The starting design is a helical minibinder of 76 residues, set against a mostly helical face of its target, a carrier domain-containing protein.

Target sequence: MTREQISELCVASLAKTLRLSPDRIDTTSKFSRLGLDSAMVVYVMMELEEKLGLEMSMDDLYDYPTIDELSQQLAGRCAARSAA

Starting binder: SERDLRTLDSAIASLRSTVRNPESLRDEAAIRGLARTVEEVRRRVPGGDIRAQLKLAYADYLFAAIERAKAELRAQ

The predicted pose of the binder on its target:
Amino acid sequence: MTREQISELCVASLAKTLRLSPDRIDTTSKFSRLGLDSAMVVYVMMELEEKLGLEMSMDDLYDYPTIDELSQQLAGRCAARSAA
Amino acid sequence: SERDLRTLDSAIASLRSTVRNPESLRDEAAIRGLARTVEEVRRRVPGGDIRAQLKLAYADYLFAAIERAKAELRAQ
């Protein structure tokens, strides 16, 4: 999957979790500033892990705490998985 | 602390394995031991330690997942 496709998944997941329109999700803001608590972050990670078929950890959400940073990191993993 | 983060990572790995393994689901003493370990770390970790708090939240999810898996096993 591309970074753009992964970003769209992240936006949809956060919009659902926060009960906001996708248009309201700022991909440059940290998850905590968007109003996600730790439990919400776990559910977002679980949904992304399932849809992407990647192994993730809470360290990924801590190290890449915005949609832009996380989607770029995950796109790299998807590309590396396909090239291997 | 780094030790606390490693402790949580180890506990999370054990919890993930437990969810998937029916023999492990029946080992109530092991599950209680993991719960005590996680609660000891929770007491030491300040609320502002975001990395540890994310791991604690994941452990909480996994304990709930274990309870769901045990209920499903009983329904068989």

The binder rests on its fourth helix. There Ile50, Leu54, Ala57, Tyr58 and Tyr61 cover a largely nonpolar patch that includes the target's Val42, Met46, Met58 and Tyr62. The binder's Arg51 and Lys55 form salt bridges with target aspartates, while its Asp9, on the first helix, lies near the like charge of target Asp59.

All structures and binding effects here come from computation rather than measurement. Each step places mutations in the best binder so far, the incumbent.

## Step 1: Positions 6, 16 and 55

What happens with glutamate in place of Arg6, phenylalanine in place of Arg16 and tyrosine in place of Lys55? The modelled interaction gets much weaker. Arg6 has no lasting partner, Arg16 only grazes target Glu49, and Lys55 pairs with target Asp59. The variant cannot be placed reliably, perhaps because it sheds so much positive charge opposite an acidic surface.

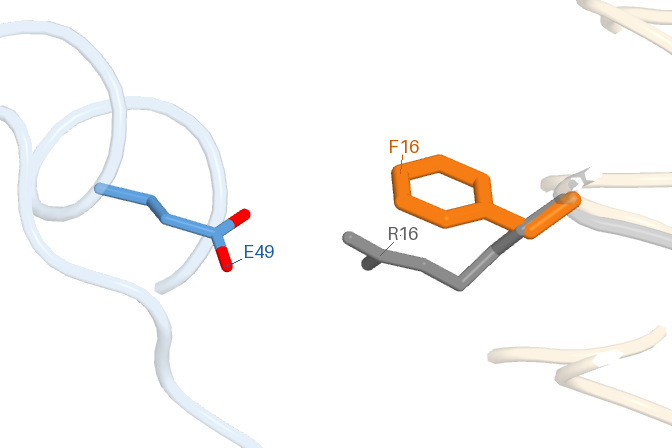
Phenylalanine in place of Arg16 near target Glu49, overlaid on the earlier pose, with the old side chain gray, the new one orange and the target blue. These views use one predicted model apiece and draw its polar contacts as dashes; the description keeps to bonds found in a majority of the models.

## Step 2: Positions 55, 57 and 61

What about arginine in place of Lys55, lysine in place of Ala57 and arginine in place of Tyr61? The modelled interface deteriorates sharply, leaving no dependable pose. Ala57 sits against target Ser38, and Tyr61 covers target Val42, Tyr43 and Met46. Burying charges there is probably costly, though no mutation is tested alone.

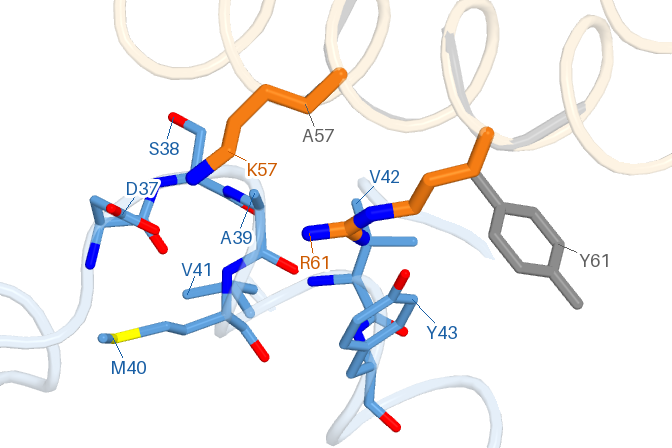
Arginine in place of Tyr61 and lysine in place of Ala57, overlaid on the earlier pose near target Ser38, Val42 and Tyr43.

## Step 3: Positions 50, 51 and 55

How does the binder fare with valine in place of Ile50, alanine in place of Arg51 and tyrosine in place of Lys55? Its modelled interaction gets far weaker, and its placement becomes uncertain. Ile50 and Arg51 both lean on target Tyr62. Their replacements are shorter, and the side chains bridging to target Asp59 and Asp63 are gone, which likely unmoors this end.

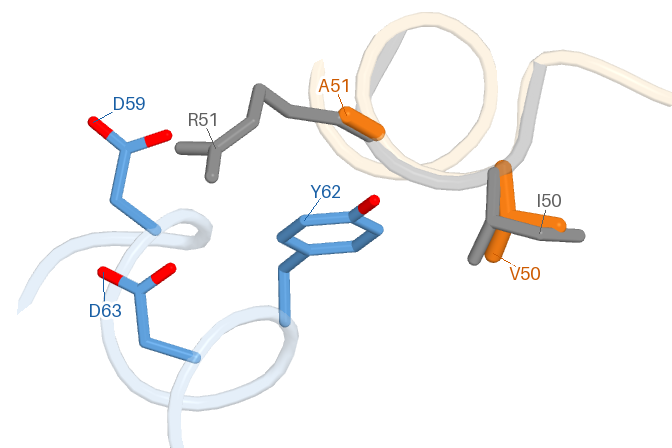
Alanine in place of Arg51 and valine in place of Ile50, overlaid on the earlier pose beside target Asp59, Tyr62 and Asp63.

## Step 4: Positions 51, 57 and 58

What follows from valine in place of Arg51, methionine in place of Ala57 and proline in place of Tyr58? The modelled interface deteriorates greatly, and no clear arrangement emerges. Valine cannot keep Arg51's salt bridges. Proline removes a ring lying on target Val42, Met45, Met46 and Met58 and, lacking a backbone amide hydrogen, may also disrupt the helix.

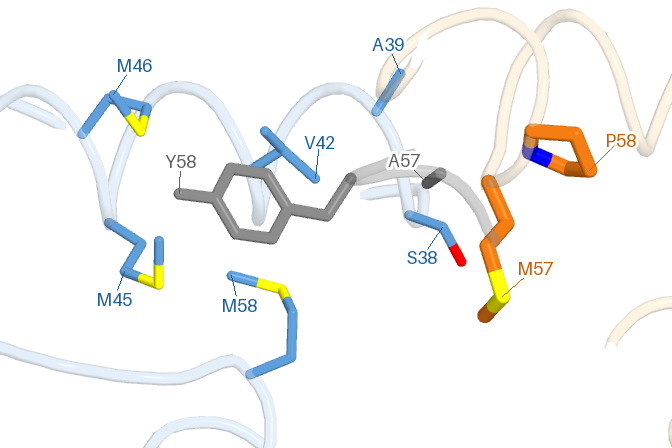
Proline in place of Tyr58 and methionine in place of Ala57, overlaid on the earlier pose near target Ser38, Val42 and Met58.

## Step 5: Position 55

What does tyrosine in place of Lys55 do alone? The modelled interaction gets weaker. Without a trustworthy pose the new contacts are unknown, but a neutral ring cannot reproduce lysine's salt bridge to target Asp59, so that pairing appears useful.

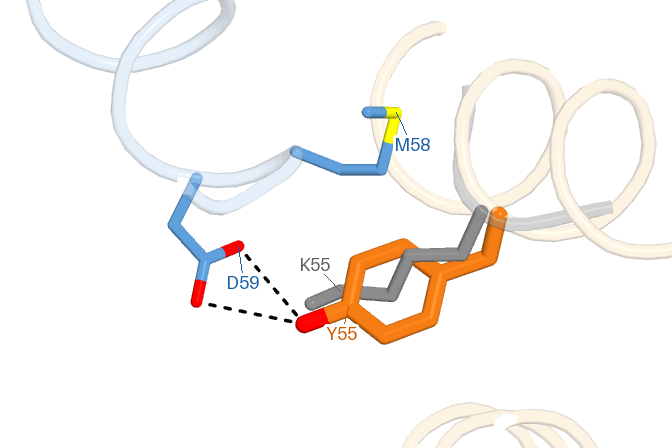
Tyrosine in place of Lys55, beside target Met58 and Asp59.

## Step 6: Positions 26, 30 and 55

And if lysine in place of Arg26 and leucine in place of Ala30 accompany tyrosine in place of Lys55? Again the modelled interaction gets weaker, with the pose unresolved. Neither Arg26 nor Ala30 steadily touches the target, so the lost bridge to target Asp59 remains the simplest explanation.

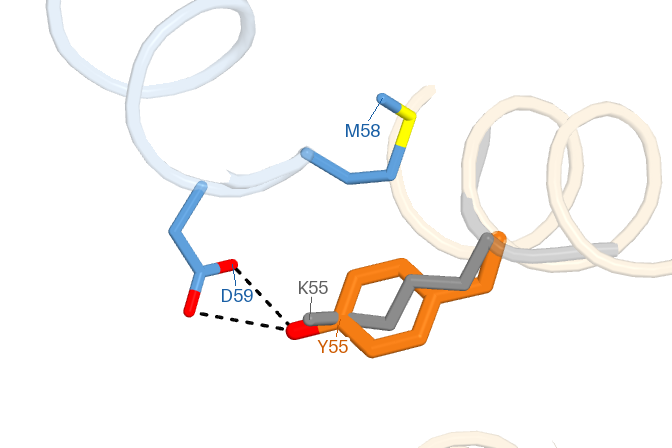
Target Met58 and Asp59, with tyrosine in place of the binder's Lys55.

## Step 7: Position 51

What comes of phenylalanine in place of Arg51? The modelled interaction gets much weaker, and the binder finds no convincing seat. Arginine both rests on target Tyr62 and bridges to target Asp59 and Asp63. Phenylalanine could supply only the packing, which suggests that the charge matters.

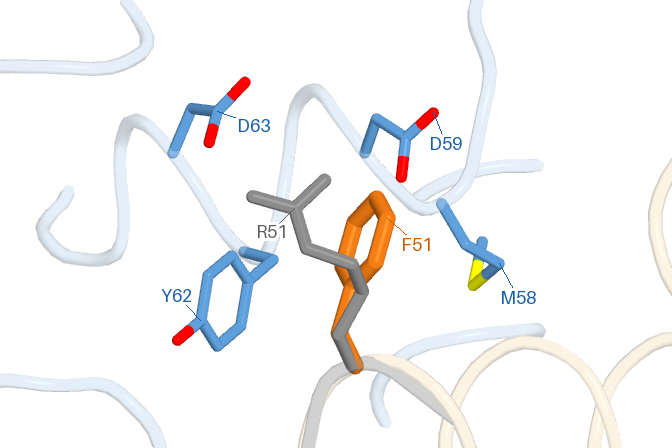
Phenylalanine in place of Arg51, overlaid on the earlier pose near target Asp59, Tyr62 and Asp63.

## Step 8: Positions 38, 50 and 71

Where do alanine in place of Val38, glutamate in place of Ile50 and glutamate in place of Ala71 lead? The modelled interface improves, and all three enter the incumbent. Glu50 lies against target Tyr62 as isoleucine did, while the other two positions have no steady partner before or after. These contacts do not explain the gain.

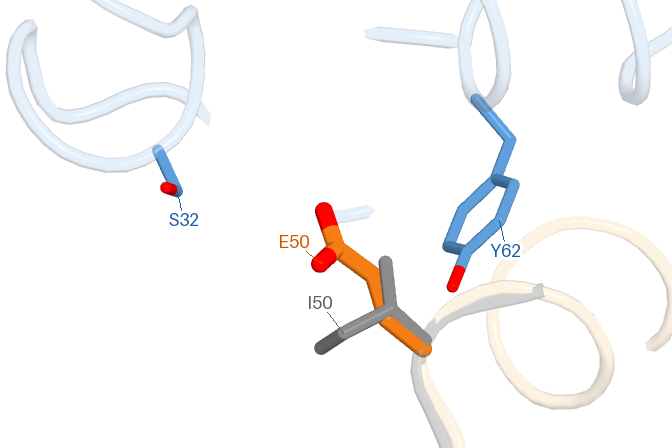
Glutamate in place of Ile50, with target Ser32 and Tyr62.

## Step 9: Positions 51, 54 and 61

What of glutamate in place of Arg51, with phenylalanine in place of both Leu54 and Tyr61? The modelled interface deteriorates, and the binder sits differently. Position 51 leaves the target's aspartates for its Lys30, position 54 leaves the patch around target Val41 for target Ser32, and position 61 trades target Val42 and Met46 for target Met58. The reversed charge may drive the move.

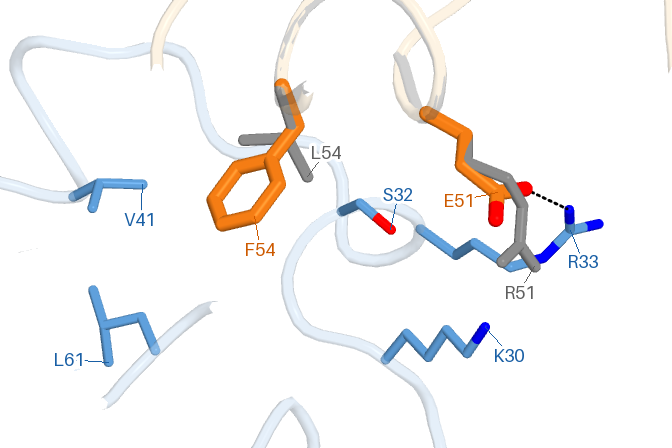
Phenylalanine in place of Leu54 and glutamate in place of Arg51 near target Lys30 and Ser32, with the old binder overlaid on the new pose.

## Step 10: Position 16

How does glutamate in place of Arg16 play out? The modelled interaction gets weaker. In the incumbent, Arg16 reaches from the first helix to form a salt bridge with target Glu49; glutamate finds no lasting partner and is plausibly repelled. The effect spreads, as Arg51 loses its bridge to target Asp63 and Tyr58 parts from target Met45.

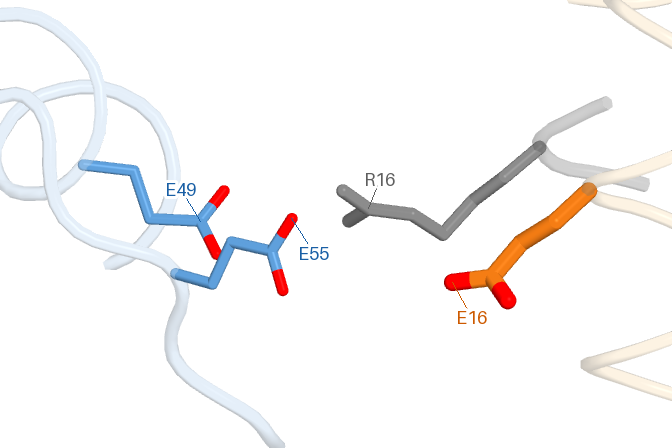
Glutamate in place of Arg16, near target Glu49 and Glu55.

## Step 11: Positions 16, 51 and 54

What results from proline in place of both Arg16 and Arg51, plus tyrosine in place of Leu54? The modelled interface deteriorates severely, with no credible placement. The prolines remove bridges to target Glu49, Asp59 and Asp63 and may distort both helices. That obscures whatever tyrosine does at leucine's site by target Val41 and Met58.

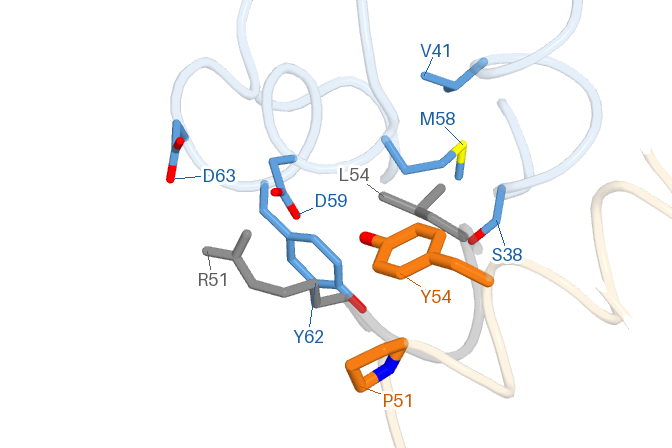
Tyrosine in place of Leu54 and proline in place of Arg51, with target Val41, Met58, Asp59 and Asp63.

## Step 12: Positions 7, 55 and 58

What if we put isoleucine in place of Thr7, tyrosine in place of Lys55 and alanine in place of Tyr58? The modelled interaction gets weaker. Position 7 stays out of steady contact. Tyr55 touches target Met58 and offers target Asp59 a hydrogen bond instead of a salt bridge, while Ala58 keeps target Val42 and Met58 but misses target Met45 and Met46.

Elsewhere, Glu50 leaves target Tyr62 and Arg51 loses target Asp63. These losses seem to outweigh Arg16's new contact with target Glu55 and Asp9's separation from target Asp59.

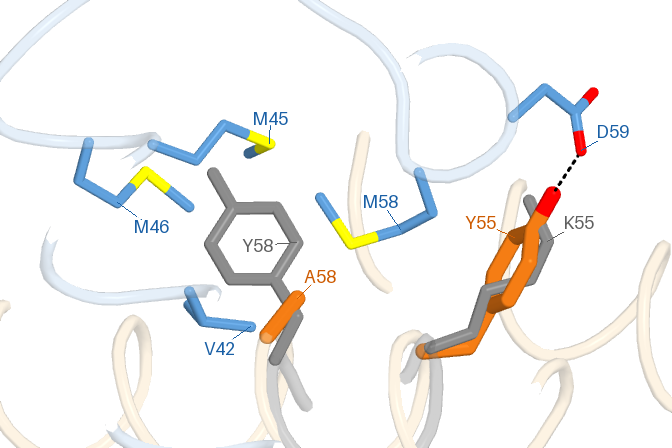
Alanine in place of Tyr58 and tyrosine in place of Lys55, with target Val42, Met45, Met46, Met58 and Asp59.

## Step 13: Positions 9, 50 and 57

How about methionine in place of Asp9, with valine in place of both Glu50 and Ala57? The modelled interaction gets far weaker and the pose is in doubt, despite the removal of a like charge near target Asp59. Branched valine suits helices less well than alanine and might crowd target Ser38, but the other mutations, including the one beside target Tyr62, could be responsible.

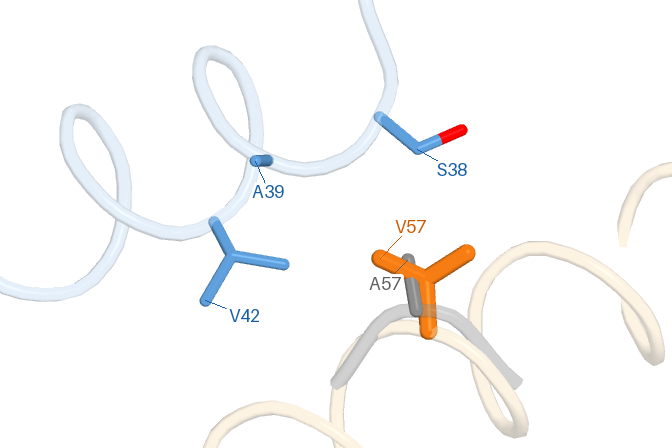
Valine in place of Ala57, beside target Ser38, Ala39 and Val42.

## Step 14: Positions 11, 26 and 46

What do valine in place of Ala11, lysine in place of Arg26 and glycine in place of Pro46 bring? The modelled interaction stays about the same, and the incumbent is retained. None of these residues, old or new, consistently meets the target.

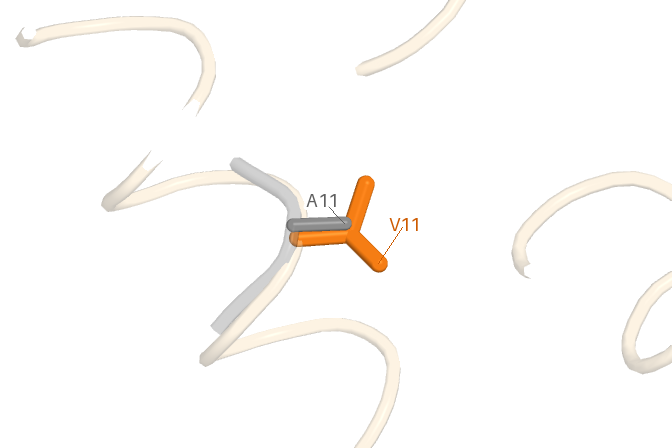
Valine in place of Ala11, with no target residue close enough to draw.

## Step 15: Position 58

What is the effect of histidine in place of Tyr58? The modelled interaction gets stronger, making this the incumbent. The smaller ring keeps target Val42, Met45 and Met58, though here it misses target Met46, and Arg16 gains a hydrogen bond to the backbone of target Met56. Histidine may let the neighbouring helix settle more favorably.

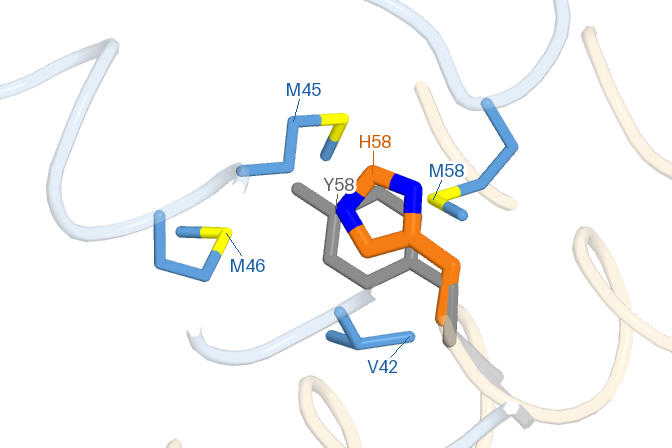
Histidine in place of Tyr58, among target Val42, Met45, Met46 and Met58.

## Step 16: Positions 7, 27 and 58

What happens with glutamate in place of Thr7, asparagine in place of Asp27 and tyrosine in place of His58? The modelled interface deteriorates. Positions 7 and 27 remain without steady partners, and tyrosine touches the same residues as histidine. However, Arg16 loses its hydrogen bond to target Met56 and Tyr61 leaves target Tyr43, consistent with an indirect benefit from histidine.

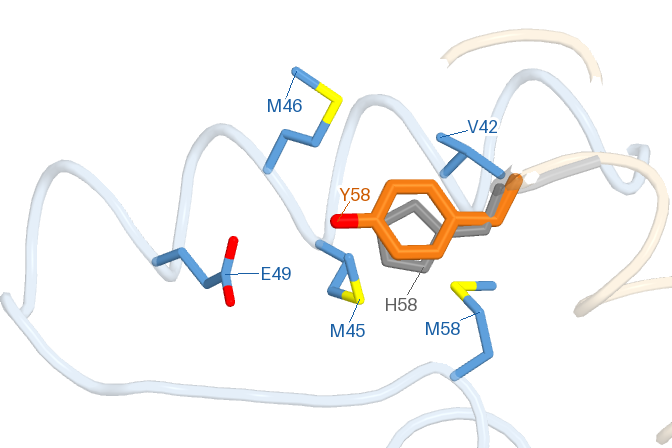
Tyrosine in place of His58, with target Val42, Met45, Glu49 and Met58.

## Step 17: Position 46

What does glycine in place of Pro46 do by itself? The modelled interface is essentially unchanged, so the incumbent keeps proline. Neither residue holds a target contact, and this loop seems to tolerate the added flexibility.

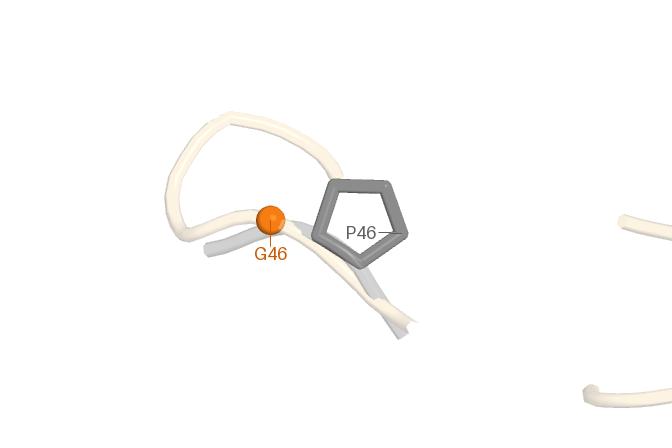
Glycine in place of Pro46, with no target residue near enough to show.

## Step 18: Positions 47, 54 and 63

How does the binder respond to arginine in place of Gly47, tyrosine in place of Leu54 and leucine in place of Phe63? The modelled interface improves, and all three are carried forward. Tyr54 retains leucine's contacts with target Ser38, Val41, Met58 and Tyr62 and also reaches target Leu61. The other positions have no stable contact either way, so broader packing is a likely cause, though it is not isolated.

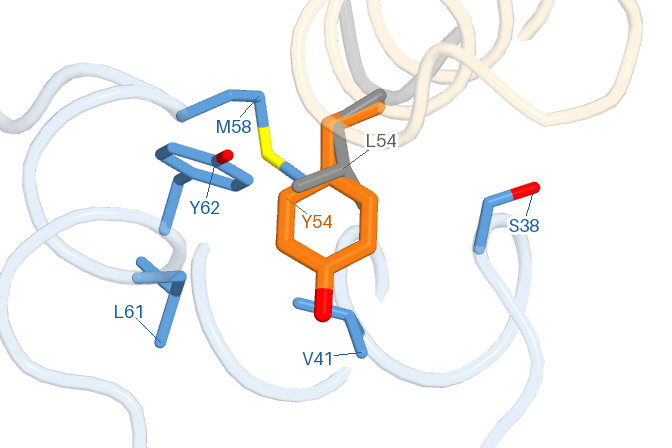
Tyrosine in place of Leu54, among target Ser38, Val41, Met58, Leu61 and Tyr62.

## Step 19: Position 51

What does phenylalanine in place of Arg51 do in this incumbent? The modelled interaction gets much weaker. The ring lies against target Asp59 and Tyr62, but the salt bridges vanish, Glu50 leaves target Tyr62 and Tyr54 loses target Leu61. Packing apparently cannot substitute for charge here.

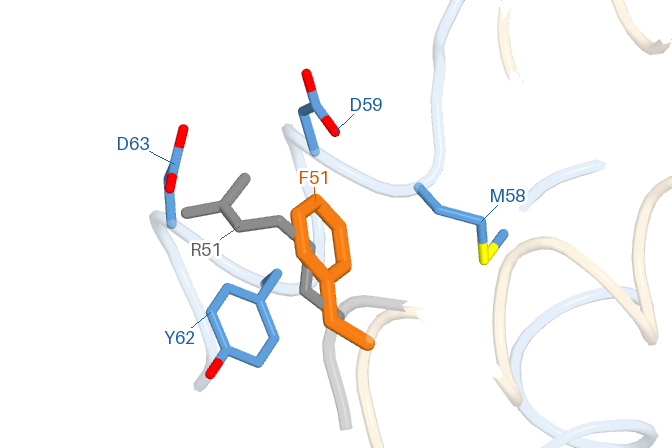
Phenylalanine in place of Arg51, beside target Asp59, Tyr62 and Asp63.

## What this target wants

The best design comes from step 18, with a confidently predicted interface and a modelled interaction far stronger than at the start. It carries Ala38, Arg47, Glu50, Tyr54, His58, Leu63 and Glu71.

Final binder: SERDLRTLDSAIASLRSTVRNPESLRDEAAIRGLARTAEEVRRRVPRGDERAQYKLAHADYLLAAIERAKEELRAQ

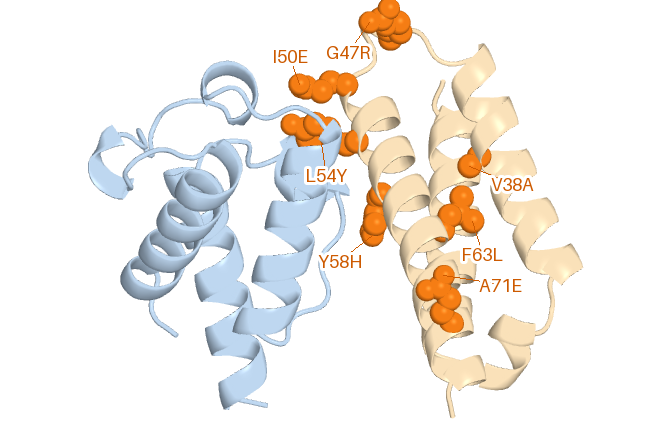
The final complex, with the target pale blue, the binder pale orange and side chains that differ from the start as orange spheres.

The predictions favor a helix that lays rings across the target's nonpolar patch: Tyr54 reaching target Leu61, the compact His58 among the target's methionines, and Tyr61 over target Val42, Tyr43 and Met46. Small Ala57 fits against target Ser38, although larger residues there are tried only alongside other mutations.

Around that patch, they favor positive side chains facing the target's acids. Arg51 pairs with target Asp59 and Asp63, Lys55 with target Asp59, and Arg16 with target Glu49 and Glu55 while also bonding to the backbone of target Met56. Single mutations support each of these positions, so the clearest thing to avoid is neutralizing or reversing those charges. Less directly, the predictions argue against prolines in the contacting helices, lysine or arginine over the nonpolar patch, and trimming binder position 58 to alanine.